Interviewer: The target is a bacterial GCN5-related N-acetyltransferase: MIPDLTYRLATEADLPAIIAMLADDPLGAQRERLETPLPDCYLRAFDRIKNDPNQELTVVELNGAIAGTFHLTFLPYLTHQGGLRAQIEAVRVSAAHRGKGLGTQMFNYAIERATEKGCYVLQLTTDKQRPRAIQFYESLGFKATHEGMKRKLTS

The starting nanobody, numbered sequentially along its chain, is: QVQLVESGGGPVEAGGSLRLSCAASGRTDRILAFAWFRQAPGKEREFLSVLRWSLGRTSIADSVKGRFTMSRDPAKITVYLQMNGLKPEDTAVYYCAAGEIIRGPDGYRLSDDADWGQGTQVTVSS

Backbone model:
């Protein structure tokens, strides 16, 4: 059991730390722009997130320091008799806090938050070529029941 | 697997109070929620309360709302049930459980793979 984690919604002041975590891998480093000051695109996106009751960008603090982040989206549909879905994205543990079981604890929170909201399913996508990630999600009760299909809309 | 040990039960006079404890050990990194149930002889188990561990939030069954409260000690991985204004009809074995809490037609229930304690007897005399 990891001591004394605190979960809270992100504020604008958290964005540099969040973007740093998103950029902290080879693909993220090529995709994200970790600059000072942050590019306006992040501030505009955060404003959309903050003002949408179906978006929850969460930071996880350990001993007062940001140790991780994840993003929950709540997806209302008519299907499944008006069922609510939750989707988790952008899960990161900061480099300083890896190997301490924070991934499991963040998913525990997300599962319970989605259940509290009345969701009937919590979903995610992951790279097919990362068997350790798949194994981790299966250990948390996720099942790979579908294929993810993406079509690029930009060049 | 999680091992759960309840304590704090016993005899009490009507109108009195008891605080039950449930300490968890073992594979506690996967605990999502704790719940209290009770079962009187010849009756089905009755849901009393749930605490969603990572959220730190609780729900209490309407039948005991205002008299029973649930709380936790994160450092000890322990949950409590504070029972006030006890009545003879509160006499039962009280069970702690840990696992995934799901919504059923008649209230909250635990998934089939939940871990249960052995129970602690509460006896309320008139």
């Amino acid at each position: 059991m990891i001591p004394d984690l605190t979960y809270r919604l992100a504020t604008e002041a958290d964005l540099p730390a969040i973007i740093a975590m998103l950029a902290d891998d080879p693909l993220g480093a090529q995709r994200e722009r970790l600059e000072t000051p942050l590019p306006d695109c992040y501030l505009r996106a955060f404003d959309r997130i903050k003002n949408d009751p179906n978006q929850e960008l969460t930071v996880v603090e350990l001993n007062g320091a940001i140790a991780g982040t994840f993003h929950l989206t709540f997806l209302p549909y008519l299907t499944h008799q008006g069922g609510l879905r939750a989707q988790i994205e952008a899960v990161r543990v900061s480099a300083a806090h890896r190997g301490k079981g924070l991934g499991t604890q963040m998913f525990n929170y997300a599962i319970e938050r989605a259940t509290e909201k009345g969701c009937y399913v919590l979903q995610l996508t992951t790279d097919k070529q990362r068997p350790r990630a798949i194994q981790f999600y299966e250990s948390l009760g996720f099942k790979a029941t579908h294929e993810g299909m993406k079509r690029k809309l930009t060049s | 697997q999680v091992q759960l040990v309840e304590s704090g039960g016993g005899p009490v006079e009507a109108g009195g109070s008891l605080r039950l404890s449930c300490a968890a050990s073992g594979r506690t990194d996967r605990i999502l929620a704790f719940a209290w149930f009770r079962q009187a002889p010849g009756k089905e188990r009755e849901f009393l309360s749930v605490l969603r561990w990572s959220l730190g939030r609780t729900s209490i069954a309407d039948s005991v709302k205002g008299r029973f409260t649930m709380s936790r000690d994160p450092a000890k991985i322990t949950v409590y049930l504070q029972m006030n204004g006890l009545k003879p009809e509160d006499t039962a074995v009280y069970y702690c459980a840990a696992g995934e809490i799901i919504r059923g037609p008649d209230g909250y229930r635990l998934s089939d793979d939940a871990d249960w304690g052995q129970g602690t007897q509460v006896t309320v005399s008139s």

Designer: Every structure and outcome here is a prediction, and none rests on measurement.

Interviewer: What does L110Y do?

Designer: Predicted binding is much weaker. The binder's Leu110, in CDR3, has no steady contact with the target, yet with tyrosine there the complex cannot be modelled reliably. The contacts don't explain why. The starting design remains the current lead.

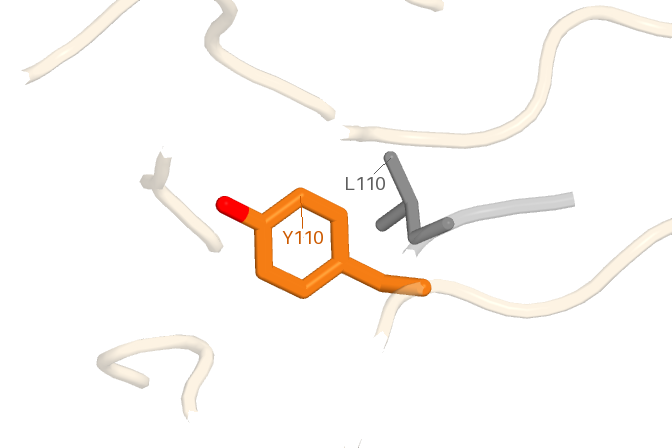
L110Y, with no target residue near enough to draw; in all close-ups the old side chain is gray, the new one orange and target residues blue. Dashes in these pictures mark polar contacts in a single prediction; some don't hold up in repeat predictions, and the text doesn't count them.

Interviewer: How does L32D+S54G+L55T fare?

Designer: It is far inferior by the score, with no dependable pose, and is dropped. In the current lead, CDR1's Leu32 rests against the target's Asn108 and Glu112. In CDR2, Ser54 lies on the target's Tyr109, while Leu55 spans Tyr109, Glu112, Arg113 and Glu116. Shrinking the CDR2 side chains and placing an acid beside Glu112 could both hurt, but their effects can't be separated.

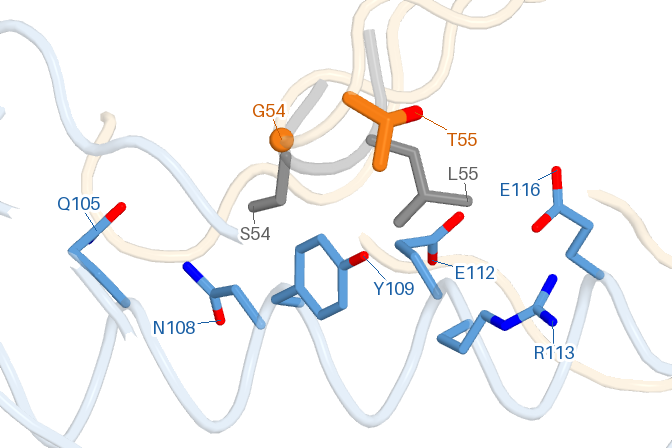
L55T and S54G, overlaid on the earlier pose, near target Asn108, Tyr109, Glu112, Arg113 and Glu116.

Interviewer: And R30K+L32I+R52E?

Designer: This candidate is predicted to be very harmful, and its placement is uncertain, so it is set aside. The binder's Arg30 had hydrogen-bonded to the backbone of target Ser139, Leu32 had covered Asn108 and Glu112, and Arg52 had formed a salt bridge with Glu112. Turning that bridge into two facing acids is a plausible cause, though the other mutations may contribute.

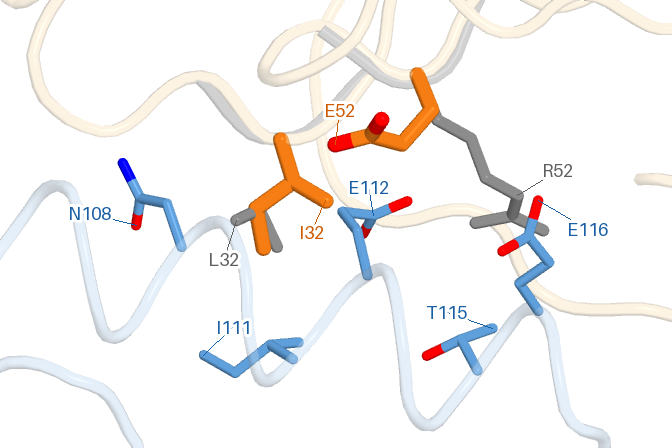
R52E and L32I, overlaid on the earlier pose, near target Asn108, Glu112 and Thr115.

Interviewer: What about I31L, in CDR1?

Designer: Predicted binding is reduced. The binder's Ile31 only grazes the target's Asn108, whereas Leu31 makes a backbone hydrogen bond to it. That apparent gain leaves the decline unexplained, and isoleucine stays.

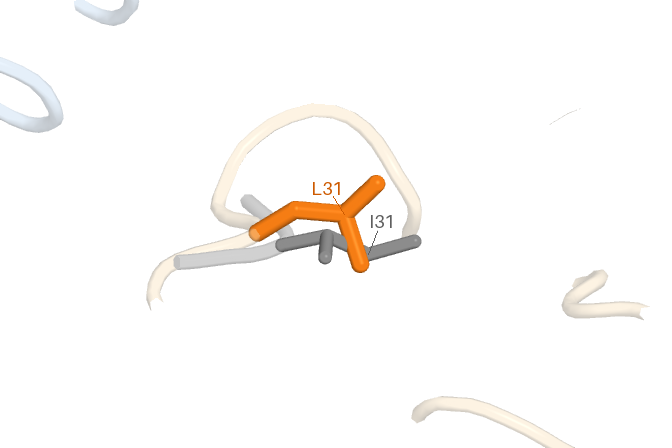
I31L, with no target residue near enough to draw.

Interviewer: And I31V at the same position?

Designer: It is predicted to be harmless, with essentially no change. The smaller valine rests on the target's Met1 instead of brushing Asn108. Valine shares isoleucine's branching next to the backbone, which may be why it is tolerated better than leucine. The current lead is unchanged.

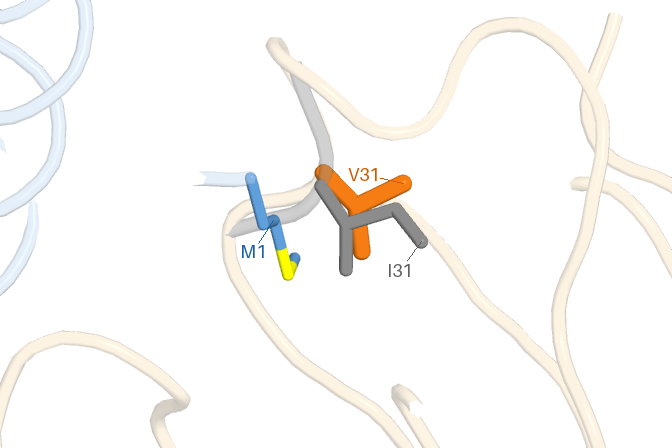
I31V beside target Met1.

Interviewer: What happens with G56R?

Designer: It is predicted to bind more tightly and becomes the current lead. Gly56 in CDR2 had no lasting contact. Arginine reaches the target's N-terminal stretch, forming a salt bridge with Asp4 and hydrogen bonds to Thr6 and the backbone of Leu5. The binder's framework joins in: Arg72 also pairs with Asp4, Pro74 rests against it, and Ile77 meets the target's Ile2. A long, positive side chain seems to secure an additional anchor at this acidic spot.

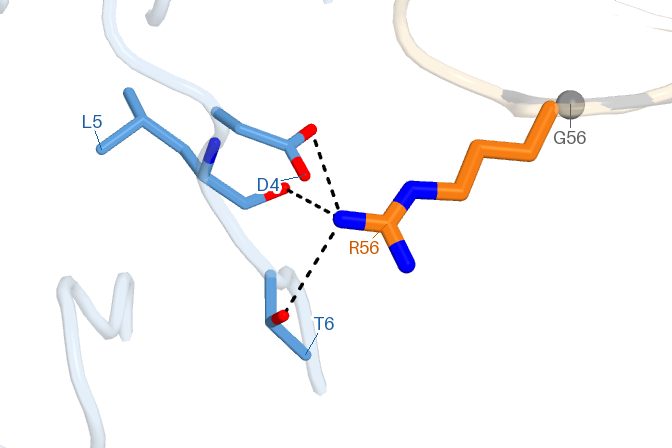
G56R with target Asp4, Leu5 and Thr6.

Interviewer: How does L32N+E100R+Y108V compare?

Designer: Predicted binding is greatly reduced, and no convincing complex emerges. The binder's Leu32 had lain against target Asn108 and Glu112, while Glu100 and Tyr108, both in CDR3, had no regular contacts. This candidate alone can't show which mutation is responsible, and the current lead stands.

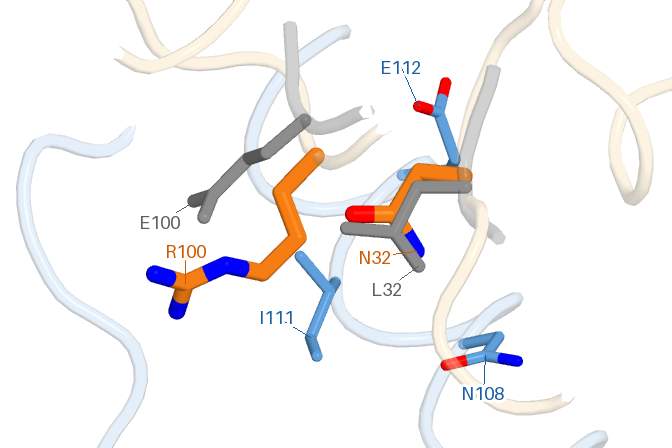
L32N and E100R near target Asn108, Ile111 and Glu112.

Interviewer: And L32N+R52L+Y108V?

Designer: This combination is superior by the score, and all three mutations join G56R in the current lead. The binder's Asn32 hydrogen-bonds to and rests on target Glu112, without leucine's contact with Asn108. Leu52 gives up the salt bridge and only skims Glu112 and Glu116, while Val108 now sits against the target's Thr115 and Glu116. The binder's Ser54 and Leu55 gain hydrogen bonds to Glu112, although Ile77 leaves Ile2.

Neutral hydrogen bonds around Glu112 can evidently stand in for the salt bridge. No single mutation earns the credit, but L32N and Y108V also appear in the previous candidate, so their surroundings matter.

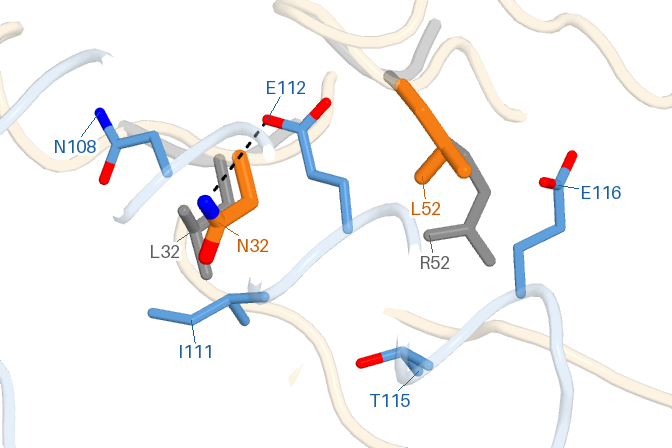
L32N and R52L near target Asn108, Glu112, Thr115 and Glu116.

Interviewer: What does L55P do?

Designer: It is predicted to bind far more weakly, with no trustworthy pose, and is discarded. The binder's Leu55 covers the target's Tyr109, Glu112, Arg113 and Glu116, and its backbone hydrogen-bonds to Glu112. Proline has less reach, lacks the backbone NH and constrains the loop, so it probably compromises both roles.

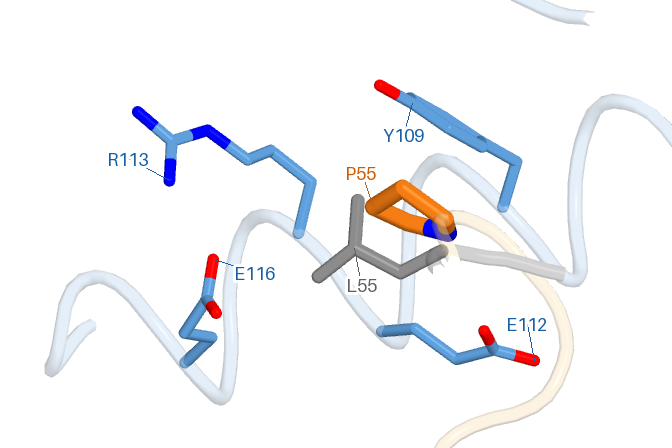
L55P, overlaid on the earlier pose, with target Tyr109, Glu112, Arg113 and Glu116.

Interviewer: And D29P, in CDR1?

Designer: Predicted binding is much weaker. The binder's Asp29 makes backbone hydrogen bonds to target Gln105 and Asn108, and proline keeps only the one to Asn108. Framework Ile77 also loses the target's Met1. The missing NH or a stiffer loop may be responsible, and aspartate is retained.

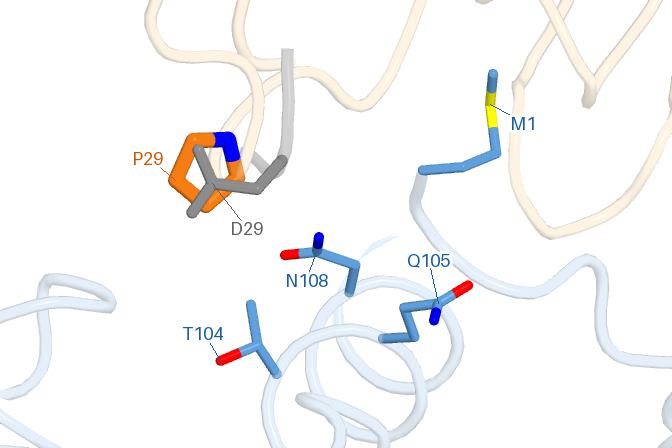
D29P near target Met1, Thr104, Gln105 and Asn108.

Interviewer: What about E100R on its own?

Designer: Predicted binding is improved, and this becomes the current lead. Where Glu100 had no steady contact, Arg100 just brushes the target's Gly141. The binder's Arg103 gains packing against Thr115, while Arg30 loses a hydrogen bond to the backbone of target Leu140. The benefit may be indirect, through CDR3's shape or a charge better suited to an acidic surface. The same mutation was in the much weaker candidate that still had Arg52, so its value appears to depend on position 52.

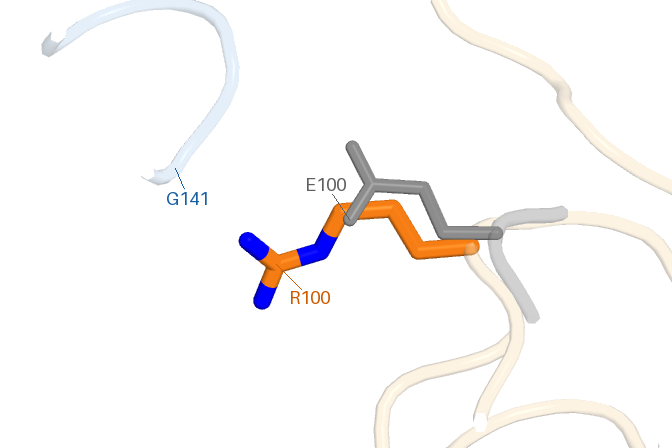
E100R beside target Gly141.

Interviewer: How does I101L fare?

Designer: It is inferior by the score and isn't kept. CDR3's Ile101 fits against the target's Ile111, Glu112 and Thr115, but leucine misses Ile111. The binder's Arg103 also loses its packing on Thr115, and Val108 its contact with Glu116. The two side chains are equal in size, so isoleucine's shape probably matters both for reaching Ile111 and for seating the loop.

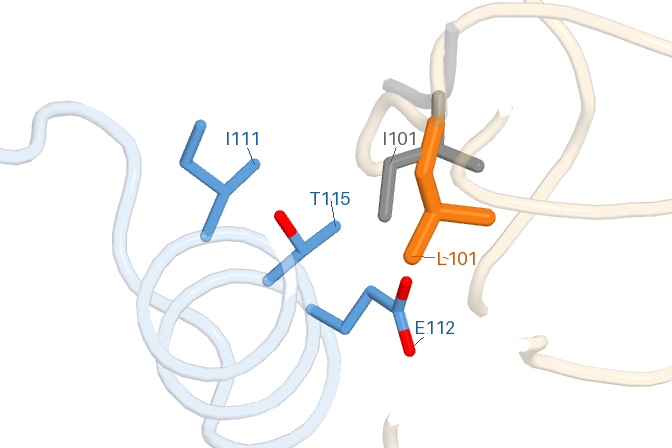
I101L with target Ile111, Glu112 and Thr115.

Interviewer: And L55H?

Designer: It is predicted to be strongly harmful. Histidine keeps the backbone bond to target Glu112 and still lies on Tyr109, Glu112 and Arg113, but hydrogen-bonds to Glu116 instead of packing against it. The binder's Leu52 gains contact with Glu116 and Arg57 moves clear of the like-charged Arg113, while Arg103 loses its packing on Thr115. These shifts don't readily explain so large a drop, though a flat, polar ring may fit this patch less well than leucine. Leu55 stays.

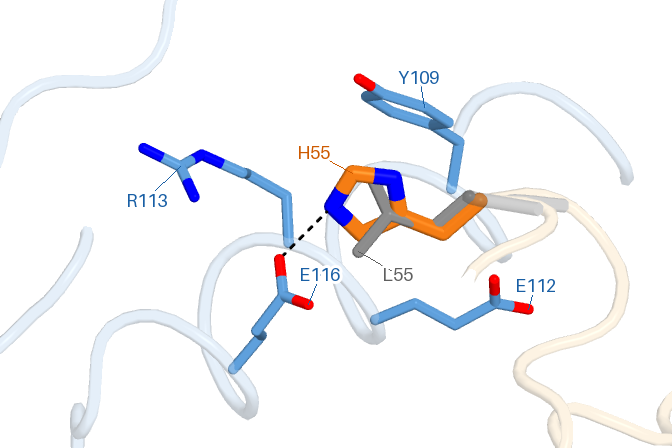
L55H with target Tyr109, Glu112, Arg113 and Glu116.

Interviewer: What comes of I101Q?

Designer: Predicted binding falls sharply, so isoleucine is retained. Glutamine adds a hydrogen bond to the backbone of target Glu112 and still touches Glu112 and Thr115, but like leucine it misses Ile111. The binder's Arg103 no longer packs against Thr115, and Val108 loses both Thr115 and Glu116. A new polar bond seems poor compensation for hydrophobic contact and a well-seated CDR3.

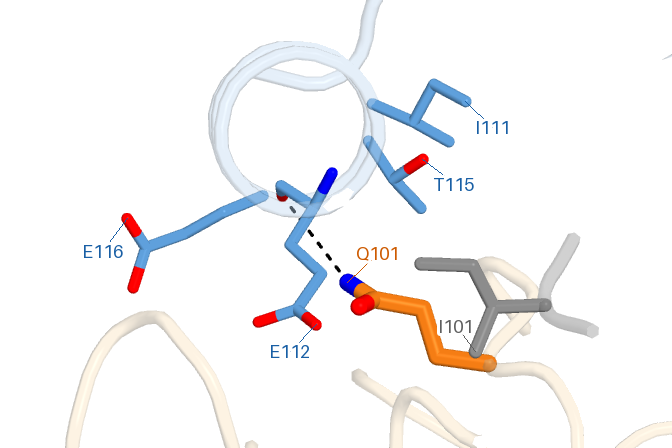
I101Q near target Ile111, Glu112, Thr115 and Glu116.

Interviewer: What about W53Y+S54G+R56S, all in CDR2?

Designer: The candidate is far inferior by the score, cannot be placed with confidence and is dropped. The binder's Trp53 had only marginal contact with target Glu112, but Ser54 had hydrogen-bonded to it and rested on Tyr109, and Arg56 had held Asp4 and the Leu5 backbone. Removing the hydroxyl and the positive charge likely weakens two anchors at once, though no mutation is isolated.

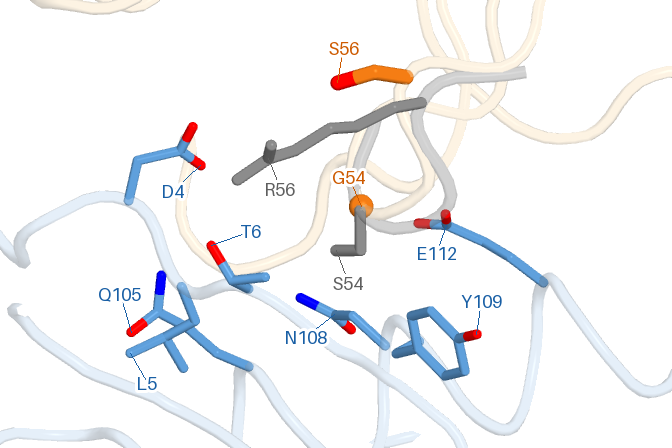
S54G and R56S, overlaid on the earlier pose, near target Asp4, Leu5, Tyr109 and Glu112.

Interviewer: And L52Q+W53M+R103Y?

Designer: It is predicted to bind much more weakly, again without a reliable pose, and the current lead holds. There, the binder's Leu52 rests on target Glu112 and Trp53 grazes it. Arg103 hydrogen-bonds to the backbone of the target's Thr115 and Glu116 and lies against Thr115 and Gly118. Tyrosine could hardly reproduce arginine's multiple hydrogen bonds, but the CDR2 mutations may share the blame.

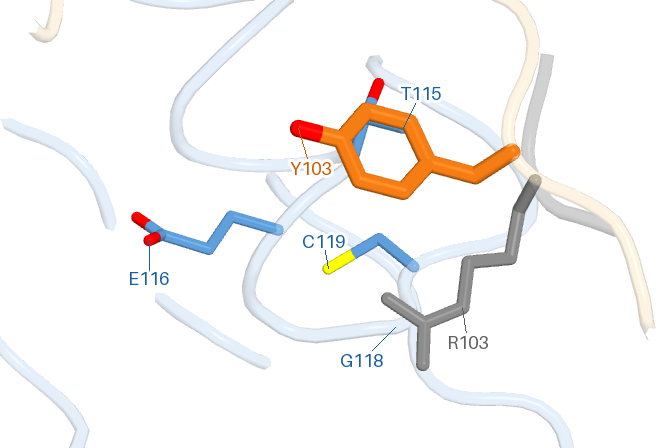
R103Y near target Thr115, Glu116, Gly118 and Cys119.

Interviewer: Which design is best overall?

Designer: The one carrying L32N+R52L+G56R+E100R+Y108V. It is far superior to the start by the score, and its interface is predicted with confidence.

Its sequence is: QVQLVESGGGPVEAGGSLRLSCAASGRTDRINAFAWFRQAPGKEREFLSVLLWSLRRTSIADSVKGRFTMSRDPAKITVYLQMNGLKPEDTAVYYCAAGRIIRGPDGVRLSDDADWGQGTQVTVSS

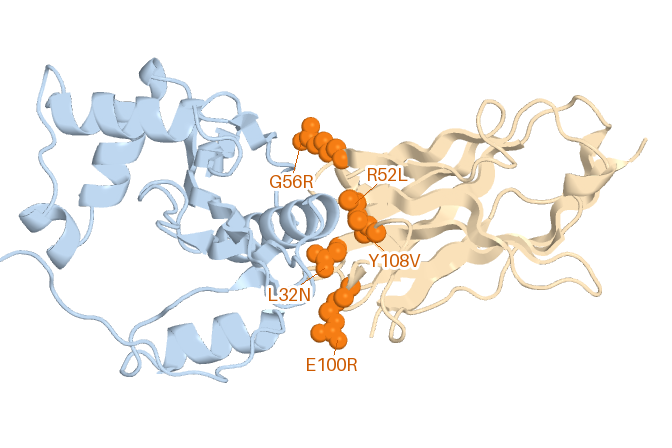
The final complex, with the target pale blue, the binder pale orange and side chains that differ from the start as orange spheres.

Interviewer: What does this target want from a binder?

Designer: The predictions favor covering the target's helix from Asn108 to Glu116, with Glu112 at the center. On the binder, that means leucine at 55 and isoleucine at 101 for close packing, and serine at 54 for hydrogen bonds. Asn32, Leu52 and Val108 are favored as a group.

Around that core, they favor arginines: Arg56 and Arg72 at the target's Asp4, Arg57 at Glu116, and Arg30 and Arg103 bonding to the backbone at Ser139 and at Thr115 and Glu116, respectively. Arg100 helps in the design that has Leu52, despite little direct contact.

The predictions disfavor proline at binder positions 29 and 55, whose backbones bond to the target, along with leucine at 31 or 101 and tyrosine at 110. Acids facing Glu112 are suspect, although seen only in combinations. Above all, they argue against trading the nonpolar fit at 55 or 101 for a polar side chain, even one that adds a hydrogen bond.